The starting design was a nanobody of 122 residues, modelled with its three binding loops, CDR1, CDR2 and CDR3, against a PqqD family peptide modification chaperone from Acidobacteriota. All structures and binding outcomes described here were predictions from computed interfaces, not measurements. Residues are numbered sequentially along each chain, without an antibody numbering scheme.

Target sequence: MTPDSIPQMTPGYRLHPIQDVVLIPEGVLELSGPSRDILLEVDGKRTVREIVHHLAAKYEGADENEMLDDVVALLGRLAERGVLQG

Starting nanobody: QVQLVESGGGLVQAGASLRLSCAASGSINILGERIMGWYRQAPGKQRELVAAIIILIGIRNYADSVKGRFTISRDRAKNMVYLQMNSLKPEDTAVYYCNFTEKLGSHSSSSWGQGTQVTVSS

Predicted complex (target, then binder):
């Protein structure tokens, strides 16, 4: 996962519309806080950089470069677990 | 569990600067809600928040008494959090504590460092 990757949910994996979980074929994977907000922006169309730029505009005072590093790490860990492709 | 070790405290004159460091180690759940910050406690007073970062989104909060003088920062690769303290005043004298708070689902935990003494003489 890099800033220029275009992340997409793996087929069969979905973010729950209300609860802080990812629906997986065998059950759920828990999330909390900002991790859900980031996954809501994953659409298979935008790069990680574009997603972070959008989110940083929502959070007044956010450091976009620091946020980019953290989001790349998060999405990379999710890709390692098979939740994401990109 | 997360373990926190502070360093960088000391005795300085009013107007001086100090930089506190906090090294974090142990198991961190990157999927969770994570907040790192600095608190301080002066003798006879309650422990108070000084500065905090909400991880992932990078929003920083400061106590009114330190705004413009103190800056919280981090190095994600080294799992370090810093507090740059400029224009120190005698009123800043306290034990400074690093804190890490994590919530995932219904579970939450809070970890504290041992504290580092900052003394500002007039």
């Amino acid at each position: 996962m890099t800033p220029d990757s275009i992340p997409q949910m793996t087929p069969g994996y979905r973010l729950h519309p209300i609860q802080d979980v990812v629906l997986i074929p065998e059950g759920v994977l828990e999330l909390s806080g900002p991790s859900r907000d980031i996954l809501l922006e994953v659409d298979g169309k935008r790069t990680v950089r574009e997603i972070v730029h959008h989110l940083a505009a929502k959070y007044e005072g956010a450091d976009e470069n620091e946020m980019l590093d953290d989001v790349v790490a998060l999405l990379g860990r999710l890709a390692e677990r098979g939740v994401l492709q990109g | 569990q997360v373990q926190l070790v502070e360093s960088g405290g000391g005795l300085v004159q009013a107007g001086a600067s100090l930089r506190l460091s906090c090294a974090a180690s142990g198991s961190i759940n990157i999927l969770g809600e994570r907040i790192m910050g600095w608190y301080r406690q002066a003798p006879g007073k309650q422990r108070e928040l000084v500065a905090a970062i909400i991880i992932l989104i990078g929003i920083r909060n400061y106590a009114d008494s330190v705004k413009g003088r103190f800056t919280i920062s981090r190095d994600r690769a080294k799992n370090m959090v810093y507090l740059q303290m400029n224009s120190l005043k005698p009123e800043d004298t306290a034990v400074y504590y690093c804190n890490f708070t994590e919530k995932l689902g219904s579970h939450s935990s809070s970890s504290w460092g041992q504290g580092t003494q900052v003394t500002v003489s007039s």

In CDR1, the binder's I30 lay against a target helix, while its L31 met a neighboring strand and loop and formed backbone hydrogen bonds. In CDR2, L56 sat between two target helices, I57 and I59 reached the target's Y59, and R60 paired with the target's E66. The binder's framework residues R74 and R76 met the acidic target residue D70, and its CDR3 ran beside target residues E30 to S32. Each mutant was made from the best design so far, the incumbent, and compared with it.

The first mutant changed L to P at position 31 and G to A at position 105. The leucine had contacted target L29, L31 and L78, with backbone hydrogen bonds to S32 and S35; the CDR3 glycine only grazed target E30, L31 and S32. It scored below the incumbent and could not be placed reliably. Proline lacks a backbone NH and restricts loop shape, a plausible cost here, although the alanine may have contributed.

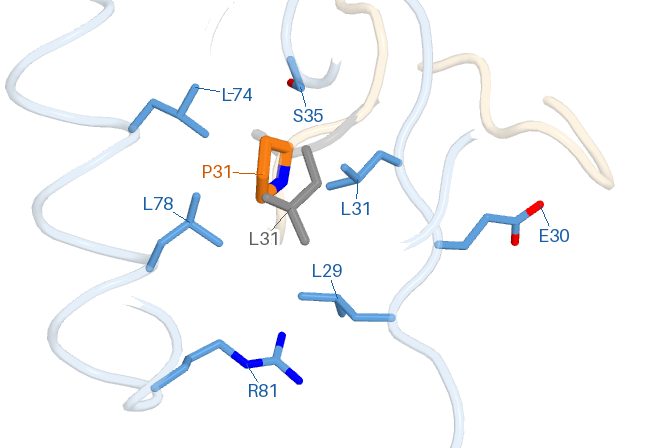
L to P at binder position 31 near target L29, L31, S35 and L78, with the old side chain gray, the new one orange and target residues blue. Here and below, any dashes link polar atoms that lie close in one sampled model; only those that persist from model to model count as bonds in the text.

In CDR2, I to G at position 57 removed a side chain that rested on target P34 and Y59. The result was far below the incumbent, with no dependable binding arrangement. Glycine probably left these two rings uncovered and made the loop more flexible.

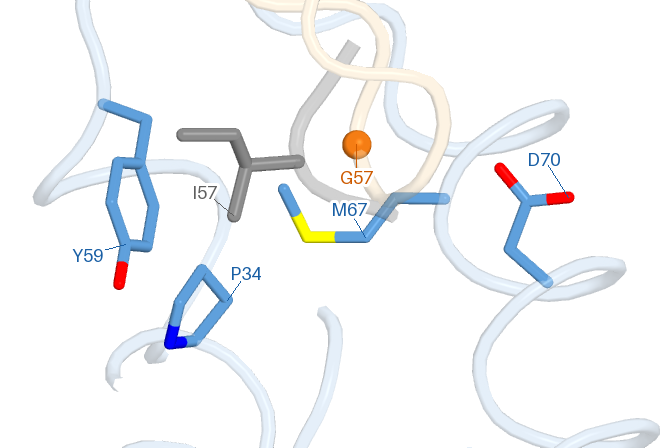
I to G at position 57, with target P34, Y59, M67 and D70.

Next came G to E at position 58, where the binder lightly brushed target G61, A62, D63 and E66. This mutant scored below the incumbent, and its placement was uncertain. A glutamate beside two acidic target residues could have brought both repulsion and crowding.

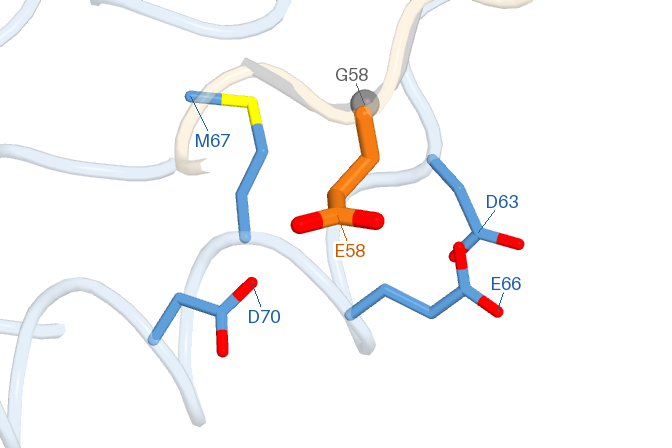
G to E at position 58, with target D63, E66, M67 and D70.

A CDR1 mutant combined I to A at position 30 with L to A at position 31. The isoleucine had contacted target L74 and R77, and the leucine target L29, L31 and L78. The pair fell far below the incumbent and yielded no trustworthy complex. Two methyl groups presumably covered too little of this hydrophobic surface, though the loss could not be divided between them.

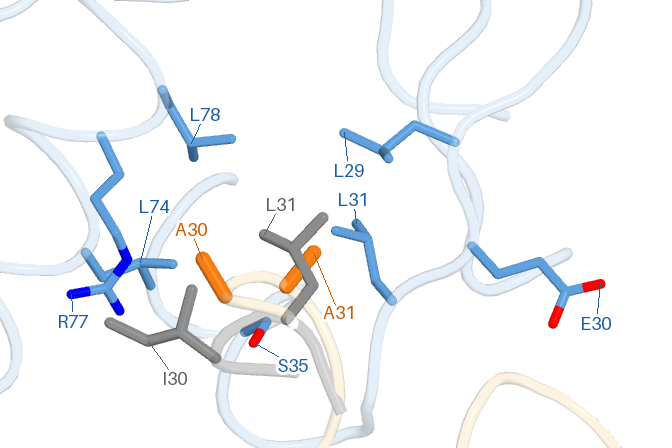
I to A at position 30 and L to A at position 31, with target L29, L31, L74, R77 and L78.

R to D at position 60 was paired with L to Q at position 104. The arginine had formed a salt bridge with target E66, and the CDR3 leucine had leaned on target E30 and L31. The mutant scored far below the incumbent, leaving its position on the target unresolved. Either an acid facing an acid or a polar amide replacing a hydrophobic contact could have been responsible.

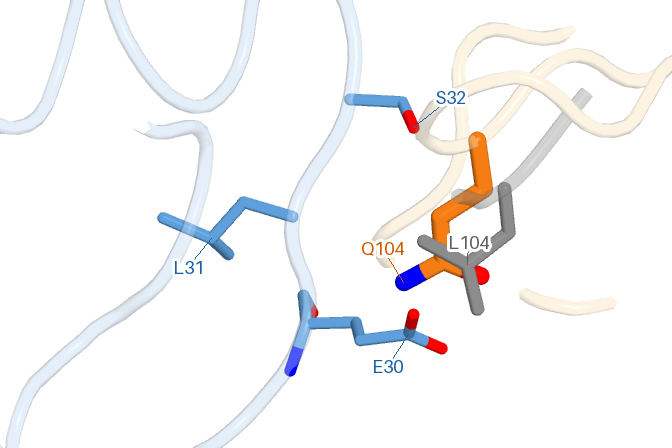
L to Q at position 104, laid onto the earlier design's pose, with target E30, L31 and S32.

The mutation L to F at position 56 altered a CDR2 residue surrounded by target P34, S35, I38, D70, V71 and L74. It came in below the incumbent, without a reliable fit. Phenylalanine is also hydrophobic, but its rigid ring may have been too bulky for the space between the helices.

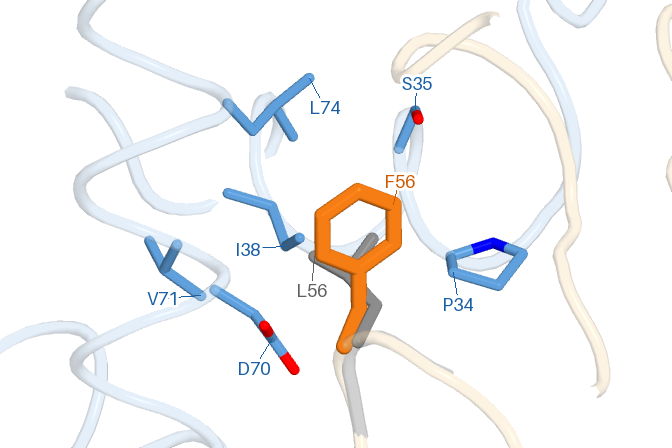
L to F at position 56, with target P34, S35, I38, D70, V71 and L74.

Another mutant carried G to N at position 32 and L to K at position 104. The CDR1 glycine had skimmed target S32 and S35, while the leucine contacted target E30 and L31. Together they scored far below the incumbent, and no convincing complex emerged. Lysine might have been expected to suit the target's E30, but any such attraction was apparently outweighed by the loss of the leucine, the glycine or both.

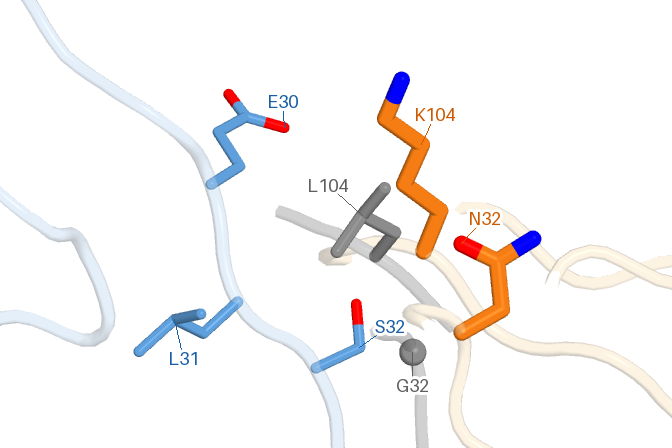
G to N at position 32 and L to K at position 104, with target E30, L31 and S32.

I to F at position 30 enlarged the CDR1 side chain lying against target L74 and R77. This mutant scored above the incumbent and replaced it. The phenylalanine kept both contacts and also reached target L78 and R81. Its broad ring probably covered more of the helix face, where leucines and the long stems of arginines offered nonpolar surface.

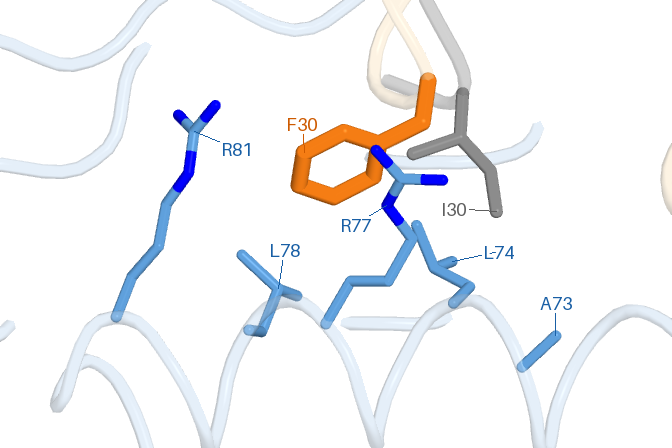
I to F at position 30, with target A73, L74, R77, L78 and R81.

F to L at position 30 was then combined with I to F at position 57. The phenylalanine had spanned target L74, R77, L78 and R81, and the isoleucine P34 and Y59. The combination landed far below the incumbent and could not be positioned with confidence. It may have sacrificed coverage at one site, overfilled the other, or both.

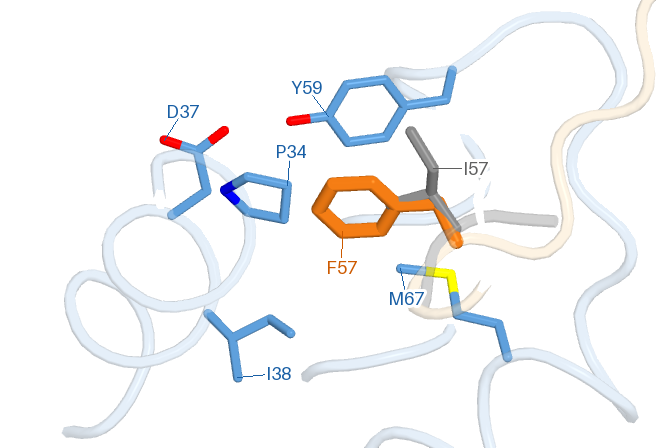
I to F at position 57, with target P34, D37, I38, Y59 and M67.

I to V at position 54 shortened a CDR2 residue that only brushed target P34. The mutant scored about level with the incumbent, which was retained. Valine made the same faint contact, suggesting that the missing carbon had contributed little.

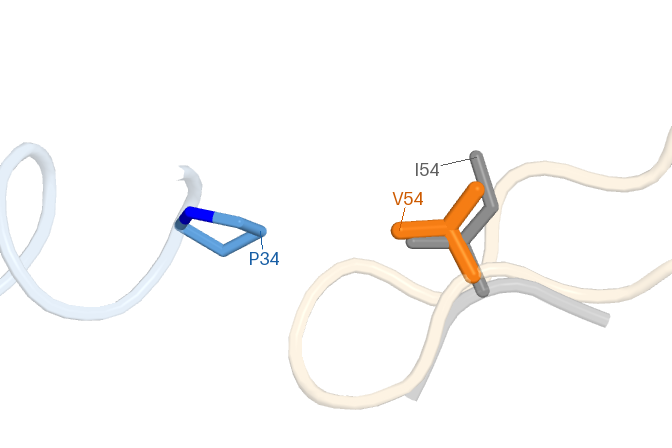
I to V at position 54, with target P34.

The same substitution, I to V at position 59, trimmed a CDR2 side chain resting on the target's Y59. It scored above the incumbent and was carried forward alongside F30. The valine contacted target A62 instead, and in CDR1 the binder's E33 gained contacts with target S32 and G33. The smaller residue may have let the nanobody settle differently, giving a benefit beyond the mutated site.

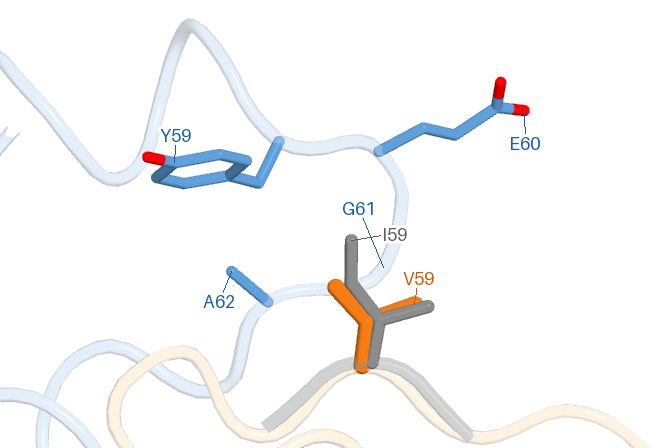
I to V at position 59, with target Y59, E60, G61 and A62.

With I to H at position 57, a polar ring replaced the side chain against target P34 and Y59. The outcome was far below the incumbent, and the binding arrangement was uncertain. Given the earlier glycine result, this site seemed to need nonpolar bulk of suitable shape.

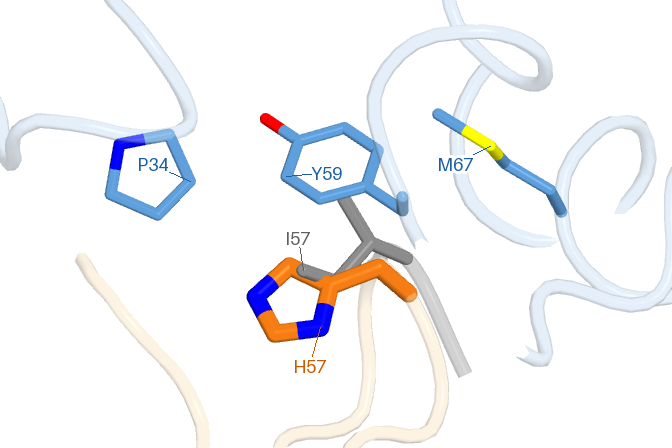
I to H at position 57, with target P34, Y59 and M67.

E to D at position 33 shortened the CDR1 acid that contacted target S32 and G33. This mutant scored far below the incumbent. The aspartate touched target S32 and P34 and hydrogen-bonded to the backbone of G33. Elsewhere, binder R76 reached target D69, but the contact between the two chains' L31 residues disappeared. That loss may have mattered, although the contacts did not clearly explain so large a drop.

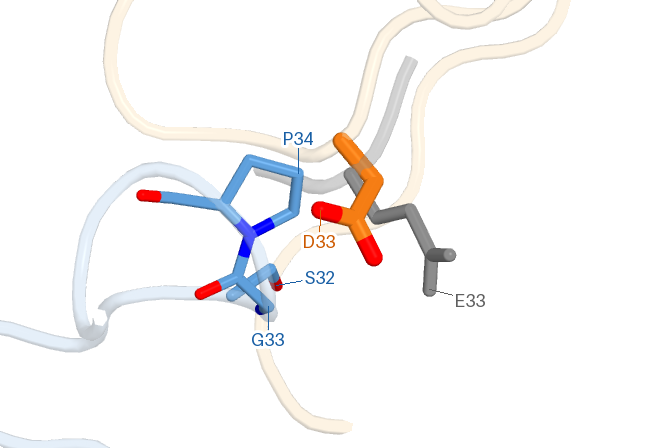
E to D at position 33, with target S32, G33 and P34.

The next mutant joined G to A at position 32 with I to V at position 57. The glycine had lain just within reach of target S32 and S35, and the isoleucine against P34 and Y59. It ranked far below the incumbent. Alanine grazed only target S32, and valine kept Y59 but lost P34. Binder E33 shifted toward target P34, and backbone hydrogen bonds to target S32 were gained by binder L31 and E33 but lost by G105. Either mutation could have unsettled the fit.

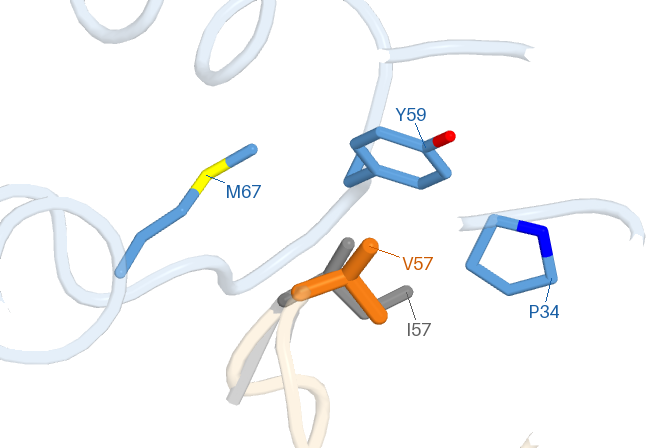
I to V at position 57, with target P34, Y59 and M67.

E to T at position 33 accompanied I to L at position 55. The glutamate had contacted target S32 and G33, and the CDR2 isoleucine had just reached P34. These mutations put the design far below the incumbent. Threonine touched only target P34, and leucine made no consistent contact. Although binder L56 and V59 picked up target V71 and Y59, respectively, binder R34 came close to target R77. That meeting of positive charges, and the weaker hold on the target loop, were both possible causes.

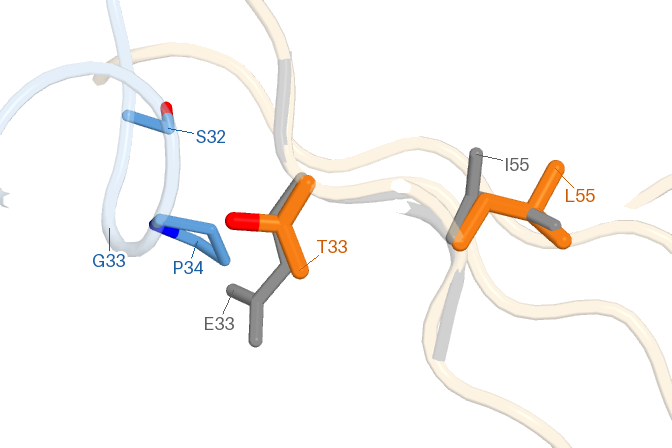
E to T at position 33 and I to L at position 55, with target S32, G33 and P34.

G to A at position 32 was also tested alone, at the residue skimming target S32 and S35. It scored far below the incumbent. Alanine still brushed target S32, and binder L31 gained a backbone hydrogen bond to it, while binder R76 reached target D69. However, binder L31 lost the target's L31, and binder E33 lost target S32 and G33. Glycine probably allowed a loop shape that positioned both neighbors. Since alanine alone sufficed for a large drop, the earlier double mutant said little about valine at position 57.

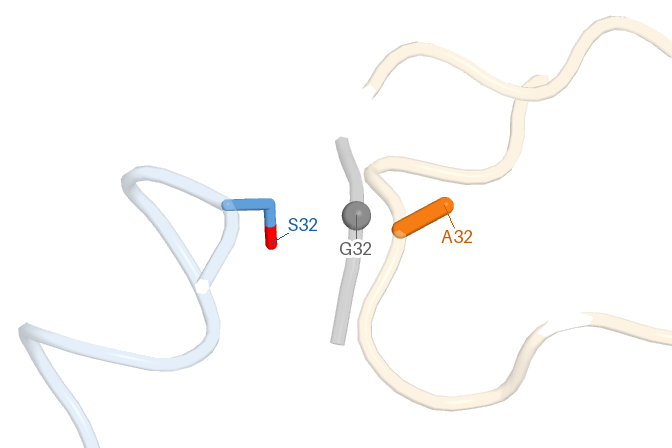
G to A at position 32, with target S32.

E to Y at position 33 came with L to G at position 104, replacing the residues against target S32 and G33 and against target E30 and L31, respectively. The mutant finished far below the incumbent. Tyrosine contacted target P34, glycine merely grazed target E30 and S32, and a backbone hydrogen bond to S32 passed from binder G105 to K103. Lost side-chain contact at either site might have explained the result.

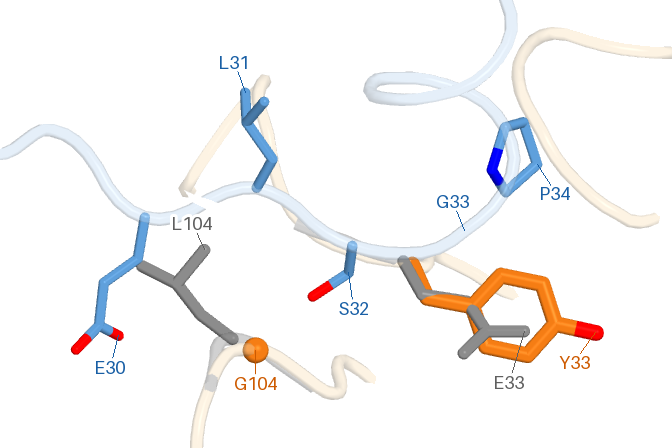
E to Y at position 33 and L to G at position 104, with target E30, L31, S32, G33 and P34.

E to D at position 33 was then paired with I to R at position 54. The glutamate had rested on target S32 and G33, while the isoleucine had only brushed P34. This mutant scored above the incumbent and took its place. Aspartate contacted target S32, G33 and P34, and arginine lay more firmly against P34. Because the aspartate alone had scored far below the same incumbent, the arginine made the difference in this background. It may have steadied the aspartate through their opposite charges, but that was conjecture, and arginine was never tested alone.

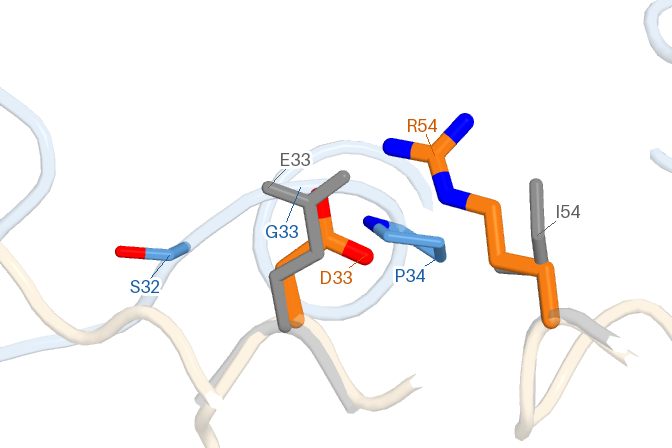
E to D at position 33 and I to R at position 54, with target S32, G33 and P34.

That mutant was the best overall. Carrying F30, D33, R54 and V59, it scored far above the starting design and had a confidently predicted interface.

Final nanobody: QVQLVESGGGLVQAGASLRLSCAASGSINFLGDRIMGWYRQAPGKQRELVAAIRILIGVRNYADSVKGRFTISRDRAKNMVYLQMNSLKPEDTAVYYCNFTEKLGSHSSSSWGQGTQVTVSS

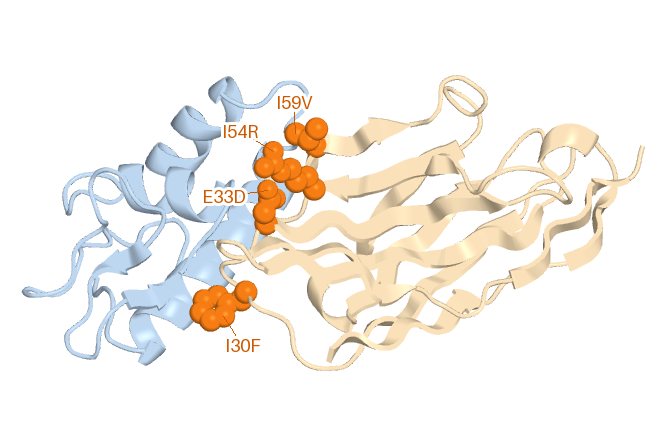
The whole final complex, with the target pale blue, the binder pale orange and side chains that differ from the start as orange spheres.

Against this target, the predictions favored hydrophobic side chains sized to their sites. These were an aromatic ring at binder position 30 across target L74, R77, L78 and R81, leucine at 56 between the helices, isoleucine at 57 against target P34 and Y59, and the smaller valine at 59 beside target A62. Binder leucines 31 and 104 covered the target's strand and loop, although they were changed only in double mutants. Binder arginines 60, 74 and 76 complemented target E66 and D70, and backbone hydrogen bonds held target S32. The predictions also favored keeping glycine at binder position 32, and aspartate at 33 only together with arginine at 54. They argued against an acid at binder position 58 near the target's acidic patch, a bulky ring at 56, and a missing or polar side chain at 57.